# Fitting a nanobody to the helical face of an ArsR regulator

The surface this nanobody covers is mostly helical, with a hydrophobic patch beside a run of charged side chains. It belongs to an ArsR family transcriptional regulator from Thermofilaceae.

Target sequence: MRAGGSYSASDDIEEEFASLVPRRSQGYLRVFVFFVKKYLEDPSQAFSAYAVEKEVASVSRARPILDWLARKGYLKVVEAGPVTYYRLNTEKRIVRLILDLFKQS

Starting nanobody: EVKLVESGGGLVQPGGSLRLSCAASGSISRIFIMGWYRQTPGKQRDLVADITTGGFIVYGDSVKGRFTISRDNTKNTVYLQMNSLKPEDTAVYYCYGETISGREYWGQGTQVTVSS

Computed backbone of the complex, before any changes:
């Protein structure tokens, strides 16, 4: 149970998926789901590695995870000067399925 | 078997508007993605726009800001509002549907011609 009040169904979905992932790899899932949830709040959001490290408590080094997710097509790199930002790749089919799943929860 | 039936094509002057509709009928399978592709002679079909059951949309770059896709899940119908039409939008527009398992369905196509 997460601190700070009642659950949402999307938190339950995240925990169900986390049970399928080895502990050392759960950071990849947590970062991906962070982007899914943020997209559902505001589709225009993009995040730097620093912002991800501040918002995803279980992840101390976000850059390797972000770069991997981008190489696999789950995120897109947004280049806007000296800081690299990332956003959810909503053109990838599995991302679109996952968005529908989280929205319906 | 799913059938996709398009309507609303035609001839329009540059700067004009058209609204396309596409209804899915037939088998009880739910179509996850519905949308539109277009094709000019000698070229591959290009994505115009599509939309998931949950309302998540992708637009082709050349139509973003001018076209609007929407969907009525209770009627299994997708709509494409095409504004600020240009001669370059002239094509056959195909309704497209895709199930969760990835099975694809295509309509027969409707001609859109933008010419003075």
């Amino acid at each position: 149970m997460r601190a700070g009040g009642s659950y949402s169904a999307s938190d339950d979905i995240e925990e169900e998926f986390a049970s399928l992932v080895p502990r050392r790899s759960q950071g990849y899932l947590r970062v991906f789901v962070f982007f899914v949830k943020k997209y559902l709040e505001d589709p225009s959001q993009a995040f730097s590695a620093y912002a991800v490290e501040k918002e995803v408590a279980s992840v101390s080094r976000a850059r390797p995870i972000l770069d991997w997710l981008a190489r696999k097509g789950y995120l897109k790199v947004v280049e806007a000067g000296p800081v690299t930002y990332y956003r959810l790749n909503t053109e990838k089919r599995i991302v679109r399925l996952i968005l529908d799943l989280f929205k319906q929860s | 078997e799913v059938k996709l039936v398009e309507s609303g094509g035609g001839l329009v002057q540059p700067g004009g508007s058209l609204r396309l509709s596409c209804a899915a009928s037939g088998s009880i399978s739910r179509i996850f993605i519905m949308g539109w592709y277009r094709q000019t002679p000698g070229k591959q079909r290009d994505l115009v726009a599509d939309i998931t059951t949950g309302g998540f949309i992708v637009y082709g770059d050349s139509v973003k800001g001018r076209f609007t896709i929407s969907r009525d899940n209770t009627k299994n119908t997708v709509y494409l509002q095409m504004n600020s039409l240009k001669p370059e939008d002239t094509a056959v527009y195909y309704c497209y549907g895709e199930t969760i398992s990835g099975r694809e369905y295509w309509g027969q196509g409707t001609q859109v011609t933008v010419s003075s």

Target Y39, L40 and L99 form the patch, near E91, R93, R96, D100 and K103. Numbering is sequential along each chain and follows no antibody scheme. All structures and outcomes here are computed, and none has been tested by experiment.

Each round mutates the nanobody in the working design, the best version so far.

## The CDR3 and CDR2 loops

Round 1. Binder S101 and G102, in CDR3, only graze target R93. What does S101->G + G102->F do?

Result: The variant ranks lower, with no reliable binding pose. Such faint original contacts do not explain why.

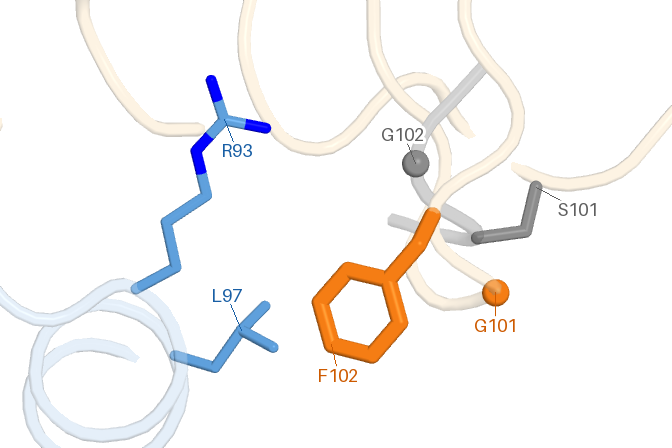
S101->G + G102->F near target R93 and L97, with old side chains gray, new ones orange and target residues blue. Each close-up shows one of several predicted models, with close polar atoms joined by dashes; only those that persist from model to model count as bonds in the text.

Round 2. In CDR2, T52 hydrogen-bonds to target D100, while F56 covers the hydrophobic patch. How does T52->E + F56->K fare?

Result: The predicted effect is negative, and the pose is uncertain. Glutamate may repel D100, and lysine may suit the patch poorly.

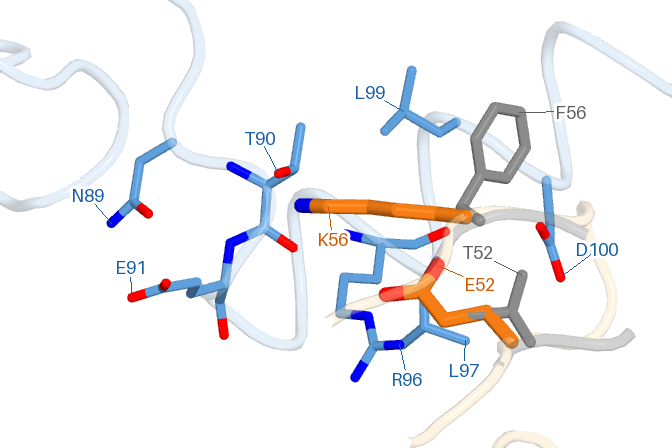
T52->E + F56->K laid onto the earlier pose, near target R96, L99 and D100.

Round 3. Binder T53 brushes target D100, I57 brushes target R96, and R103 has no lasting contact. What about T53->R + I57->Y + R103->T?

Result: This ranks higher and becomes the working design. The mutated positions stay peripheral, but binder I33 gains packing on target R93, and F56 trades its backbone hydrogen bond to target R96 for packing. A subtle repositioning may be responsible.

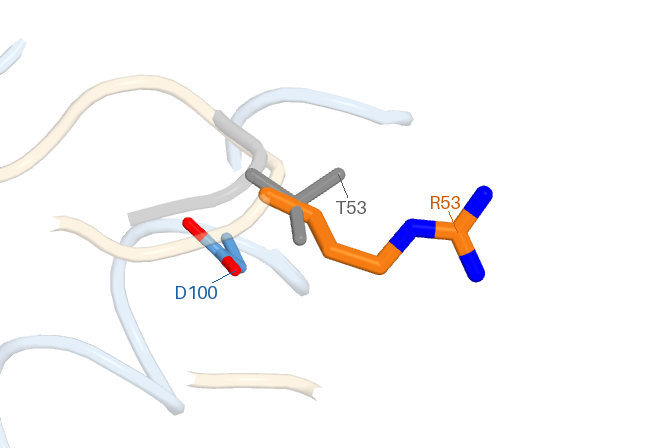
T53->R beside target D100.

## The hydrophobic patch and its rim

Round 4. Binder F56 lies against target Y39, L40, R96, L99, D100 and K103, and V58 against target E91 and R96. What follows from F56->W + V58->K?

Result: The modelled interaction gets much weaker, leaving no dependable pose. Either larger side chain could crowd the interface.

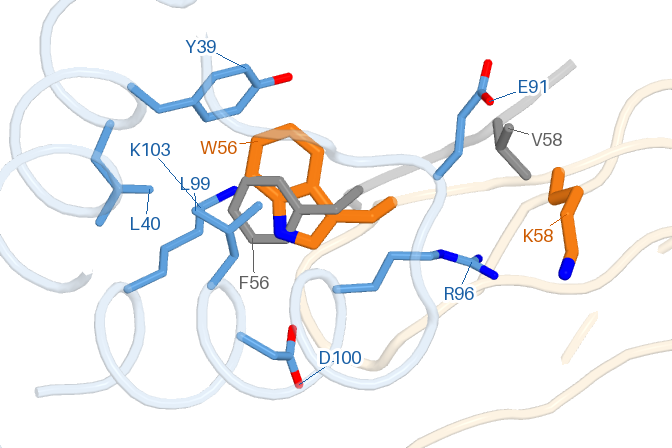
F56->W + V58->K among target Y39, L40, E91 and R96.

Round 5. The backbone of binder I100 hydrogen-bonds to target R93. What if it changes along with the patch residue, in F56->W + I100->L?

Result: The pair is predicted to be very harmful, and its placement is unclear. Tryptophan, shared with the previous round, may be too bulky.

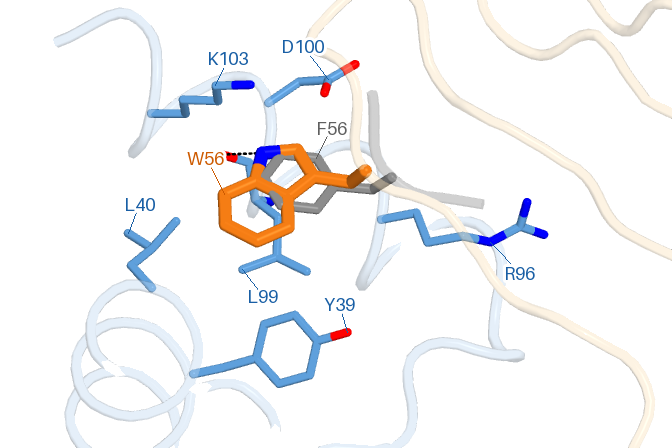
F56->W against target Y39, L40 and L99.

Round 6. F56->Y + G102->I adds a hydroxyl at the patch and bulk near target R93. How does it rank?

Result: It ranks far lower, without a trustworthy pose. Burying the hydroxyl or stiffening CDR3 could be costly.

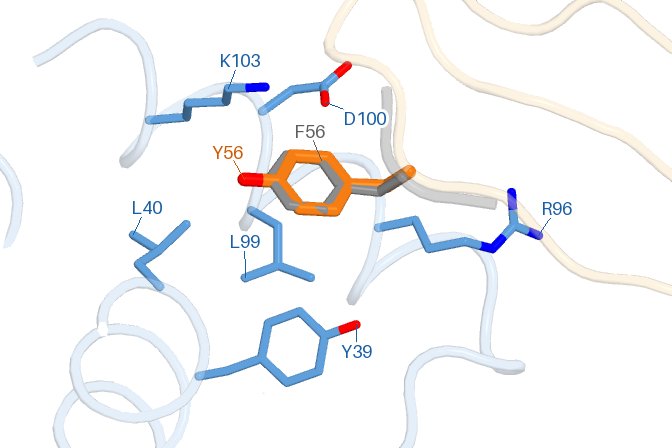
F56->Y near target Y39, L40 and L99.

Round 7. Binder V58 rests on target E91 and R96, while I100 and G102 meet target R93. What does V58->S + I100->L + G102->E bring?

Result: It is predicted to be neutral and is not kept. Binder E102 forms a salt bridge with R93, L100 meets target L97 in place of F32, and S58 retains only R96. Gains and losses may cancel.

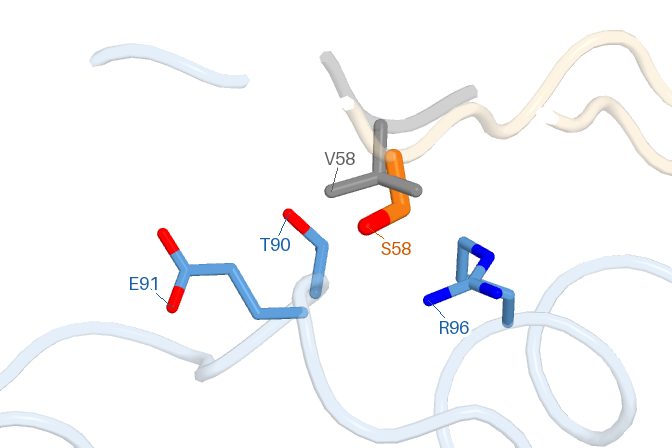
V58->S beside target T90, E91 and R96.

## CDR2 around target D100

Round 8. Binder T52 hydrogen-bonds to target D100, and the G54 backbone to target D100 and K103. What happens with T52->V + G54->P?

Result: The predicted effect is strongly negative, and no clear pose emerges. Valine lacks the hydroxyl and proline the backbone NH, so both probably cost hydrogen bonds.

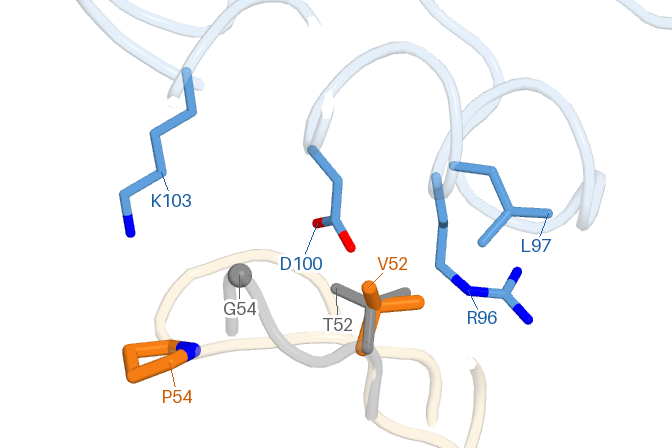
T52->V + G54->P laid onto the earlier pose, near target D100 and K103.

Round 9. How does T52->S + F56->V fare, shrinking the side chains on target D100 and the patch?

Result: It ranks far lower and cannot be placed reliably. Serine keeps a hydroxyl, so the lost ring is the likelier cause, though neither mutation is isolated.

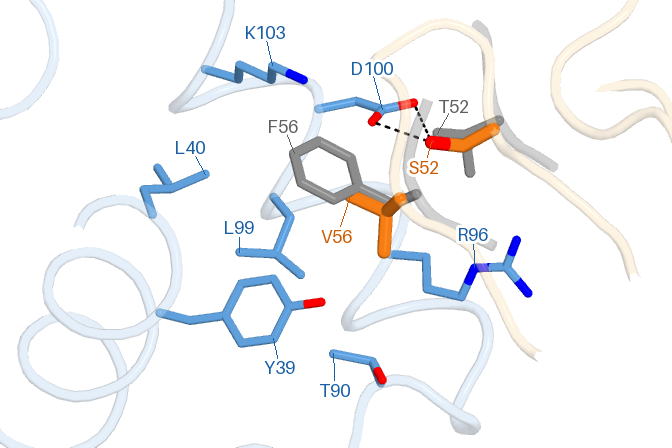
T52->S + F56->V near target Y39, L99 and D100.

Round 10. Binder F56 covers the patch, and the T99 backbone hydrogen-bonds to target R93. What about F56->R + T99->Q?

Result: The combination is predicted to be highly deleterious, with the pose unresolved. Charge on the hydrophobic patch is a plausible cause.

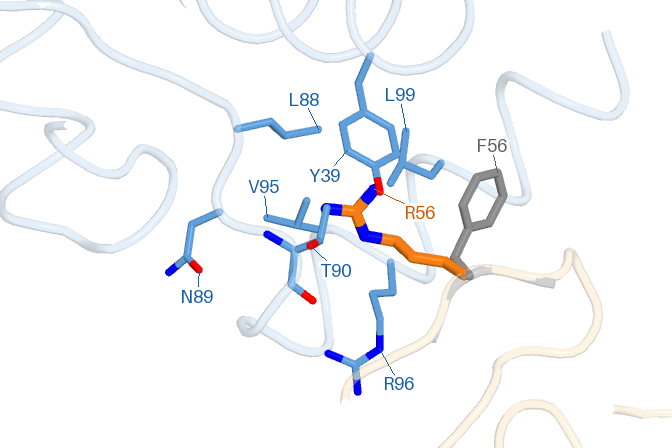
F56->R laid onto the earlier pose, near target Y39, V95 and L99.

Round 11. Binder T103 has no stable target contact. What does changing it alongside the patch residue, in F56->Y + T103->I, do?

Result: The modelled interaction gets far weaker, with no convincing pose. Together with round 6, this casts suspicion on tyrosine's hydroxyl.

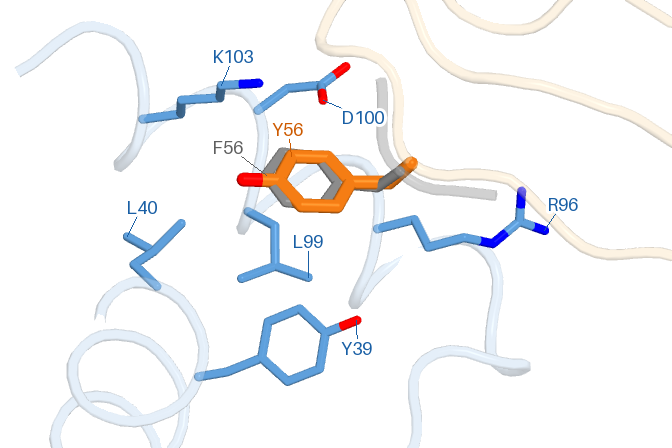
F56->Y among target Y39, L40 and K103.

## The charged side, around target E91 and R93

Round 12. Binder V58 touches target E91 and R96, and E98 forms a salt bridge with target R93. How does V58->D + E98->Y rank?

Result: Far lower, and the pose is doubtful. Aspartate may repel E91, while tyrosine cannot preserve the salt bridge.

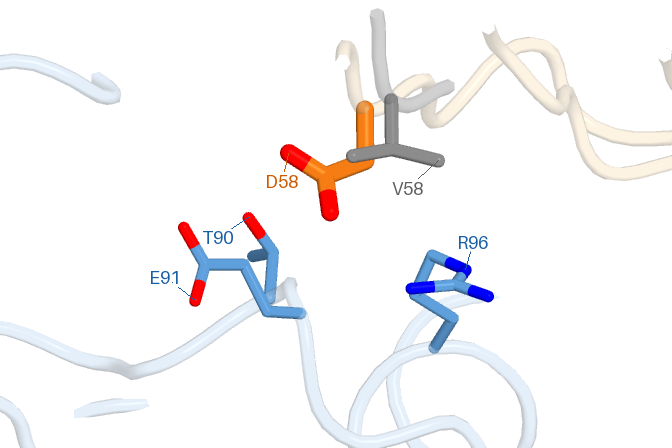
V58->D beside target E91 and R96.

Round 13. Unlike V58, binder Y96 makes no persistent contact. What comes of V58->A + Y96->W?

Result: The pair is predicted to be beneficial and joins the working design. Binder W96 packs against target R93, while A58 only skims target T90, E91 and R96. Binder D50 gains a salt bridge to R93 and T52 reaches target L97, although T99 and I100 lose their backbone bonds to R93. A broad ring supporting the arginine may help, but alanine could also contribute.

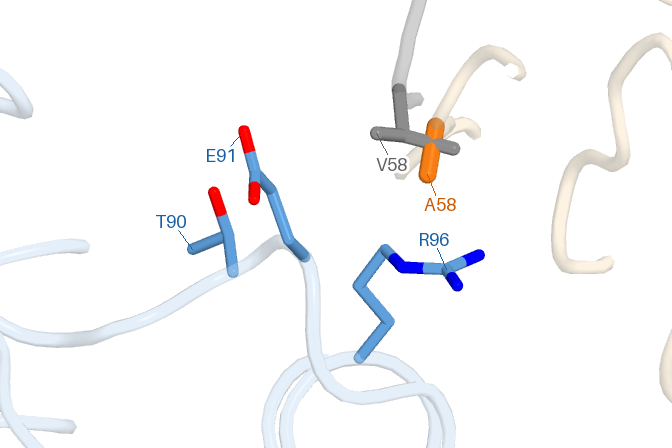
V58->A beside target T90, E91 and R96.

## CDR1 and its neighbours

Round 14. Binder F32 now grazes target L97 and D100, and G54 still bonds to target D100 and K103. What does F32->Y + G54->V do?

Result: The predicted effect is strongly negative. Y32 remains marginal, while V54 presses on target D100, K103 and Q104 and loses the K103 hydrogen bond. Binder E98 also loses its salt bridge. Bulk at the glycine may displace the loop.

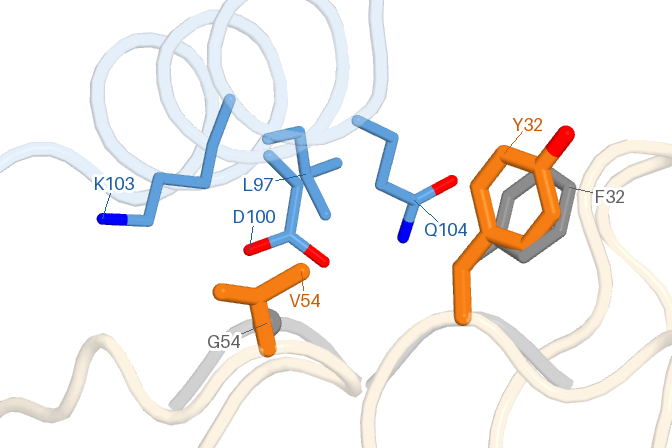
F32->Y + G54->V near target L97, D100, K103 and Q104.

Round 15. Binder I33 rests on target R93, with G54 at target D100 and K103 and F56 on the patch. How about I33->F + G54->S + F56->L?

Result: The variant ranks far lower. F33 keeps the R93 contact, but S54 bonds only to D100, and L56 reaches only target R96 and L99. Uncovering Y39, L40 and K103 probably matters.

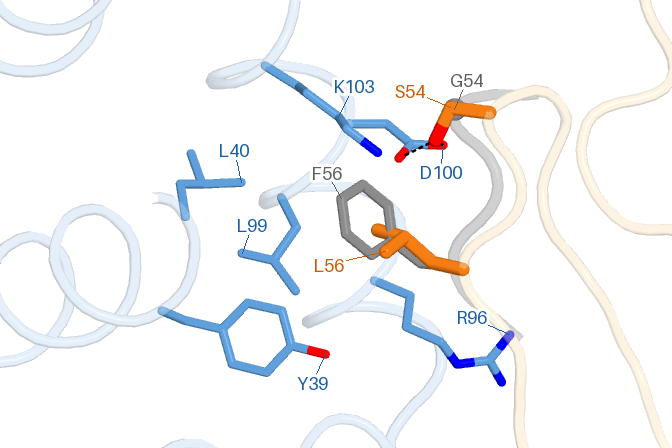
G54->S + F56->L near target Y39, L40, L99 and D100.

Round 16. Binder F32 brushes target L97 and D100, F56 fills the patch, and W96 supports target R93. What follows from F32->W + F56->Y + W96->Y?

Result: The modelled interaction gets weaker. W32 packs against L97, but Y56 loses target L40 and Y96 hardly reaches R93. Those losses seem to outweigh the gain.

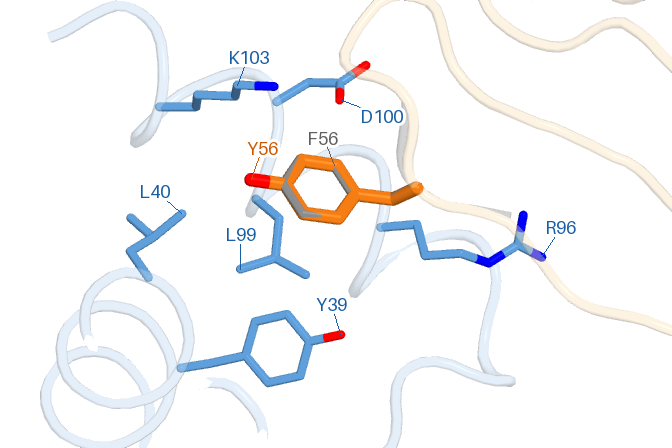
F56->Y beside target Y39, L40 and L99.

Round 17. Binder F32 and I100 both lightly touch target L97, and F32 also grazes D100. What does F32->T + I100->L do?

Result: It is predicted to be helpful and is carried forward. T32 keeps the same faint contacts, L100 has no steady partner, and binder E98 loses its salt bridge. The contacts do not explain the improvement.

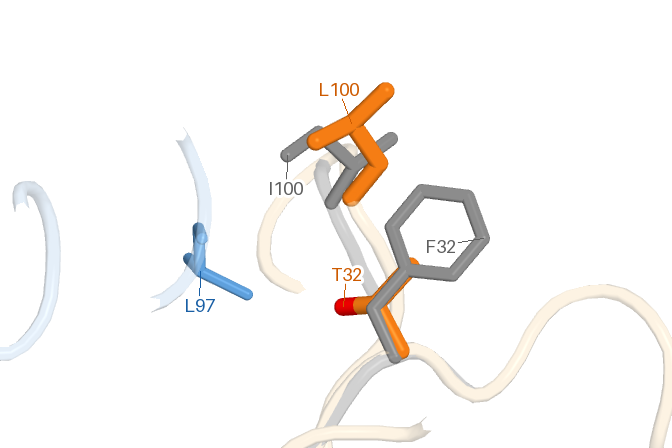
F32->T + I100->L near target L97.

## The whole interface

The best design comes from round 17 and carries F32->T + T53->R + I57->Y + V58->A + Y96->W + I100->L + R103->T. It ranks far higher than the start, with moderate confidence in its predicted interface.

Final nanobody: EVKLVESGGGLVQPGGSLRLSCAASGSISRITIMGWYRQTPGKQRDLVADITRGGFYAYGDSVKGRFTISRDNTKNTVYLQMNSLKPEDTAVYYCWGETLSGTEYWGQGTQVTVSS

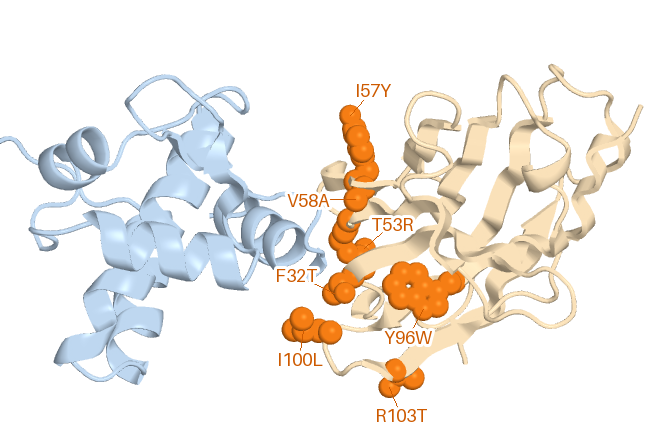
The final complex, with the target pale blue, the binder pale orange and side chains that differ from the start as orange spheres.

The predictions favor an interface built on CDR2. Phenylalanine at binder position 56 spans the hydrophobic patch, the T52 hydroxyl bonds to target D100, and glycine at 54 brings the backbone close to target D100 and K103. Every variant altering these positions ranks lower, although each carries more than one mutation.

On the charged side, they favor acidic and aromatic partners for the target's arginines. Binder D50 pairs with R93 and R96, while binder I33 and W96 pack against R93. From the framework, Y37 hydrogen-bonds to R93 and K64 pairs with target E91. Small, uncharged side chains suffice at binder positions 32 and 58.

The predictions argue against charge at 56 or 58, a larger, smaller or more polar replacement for F56, and any crowding of G54.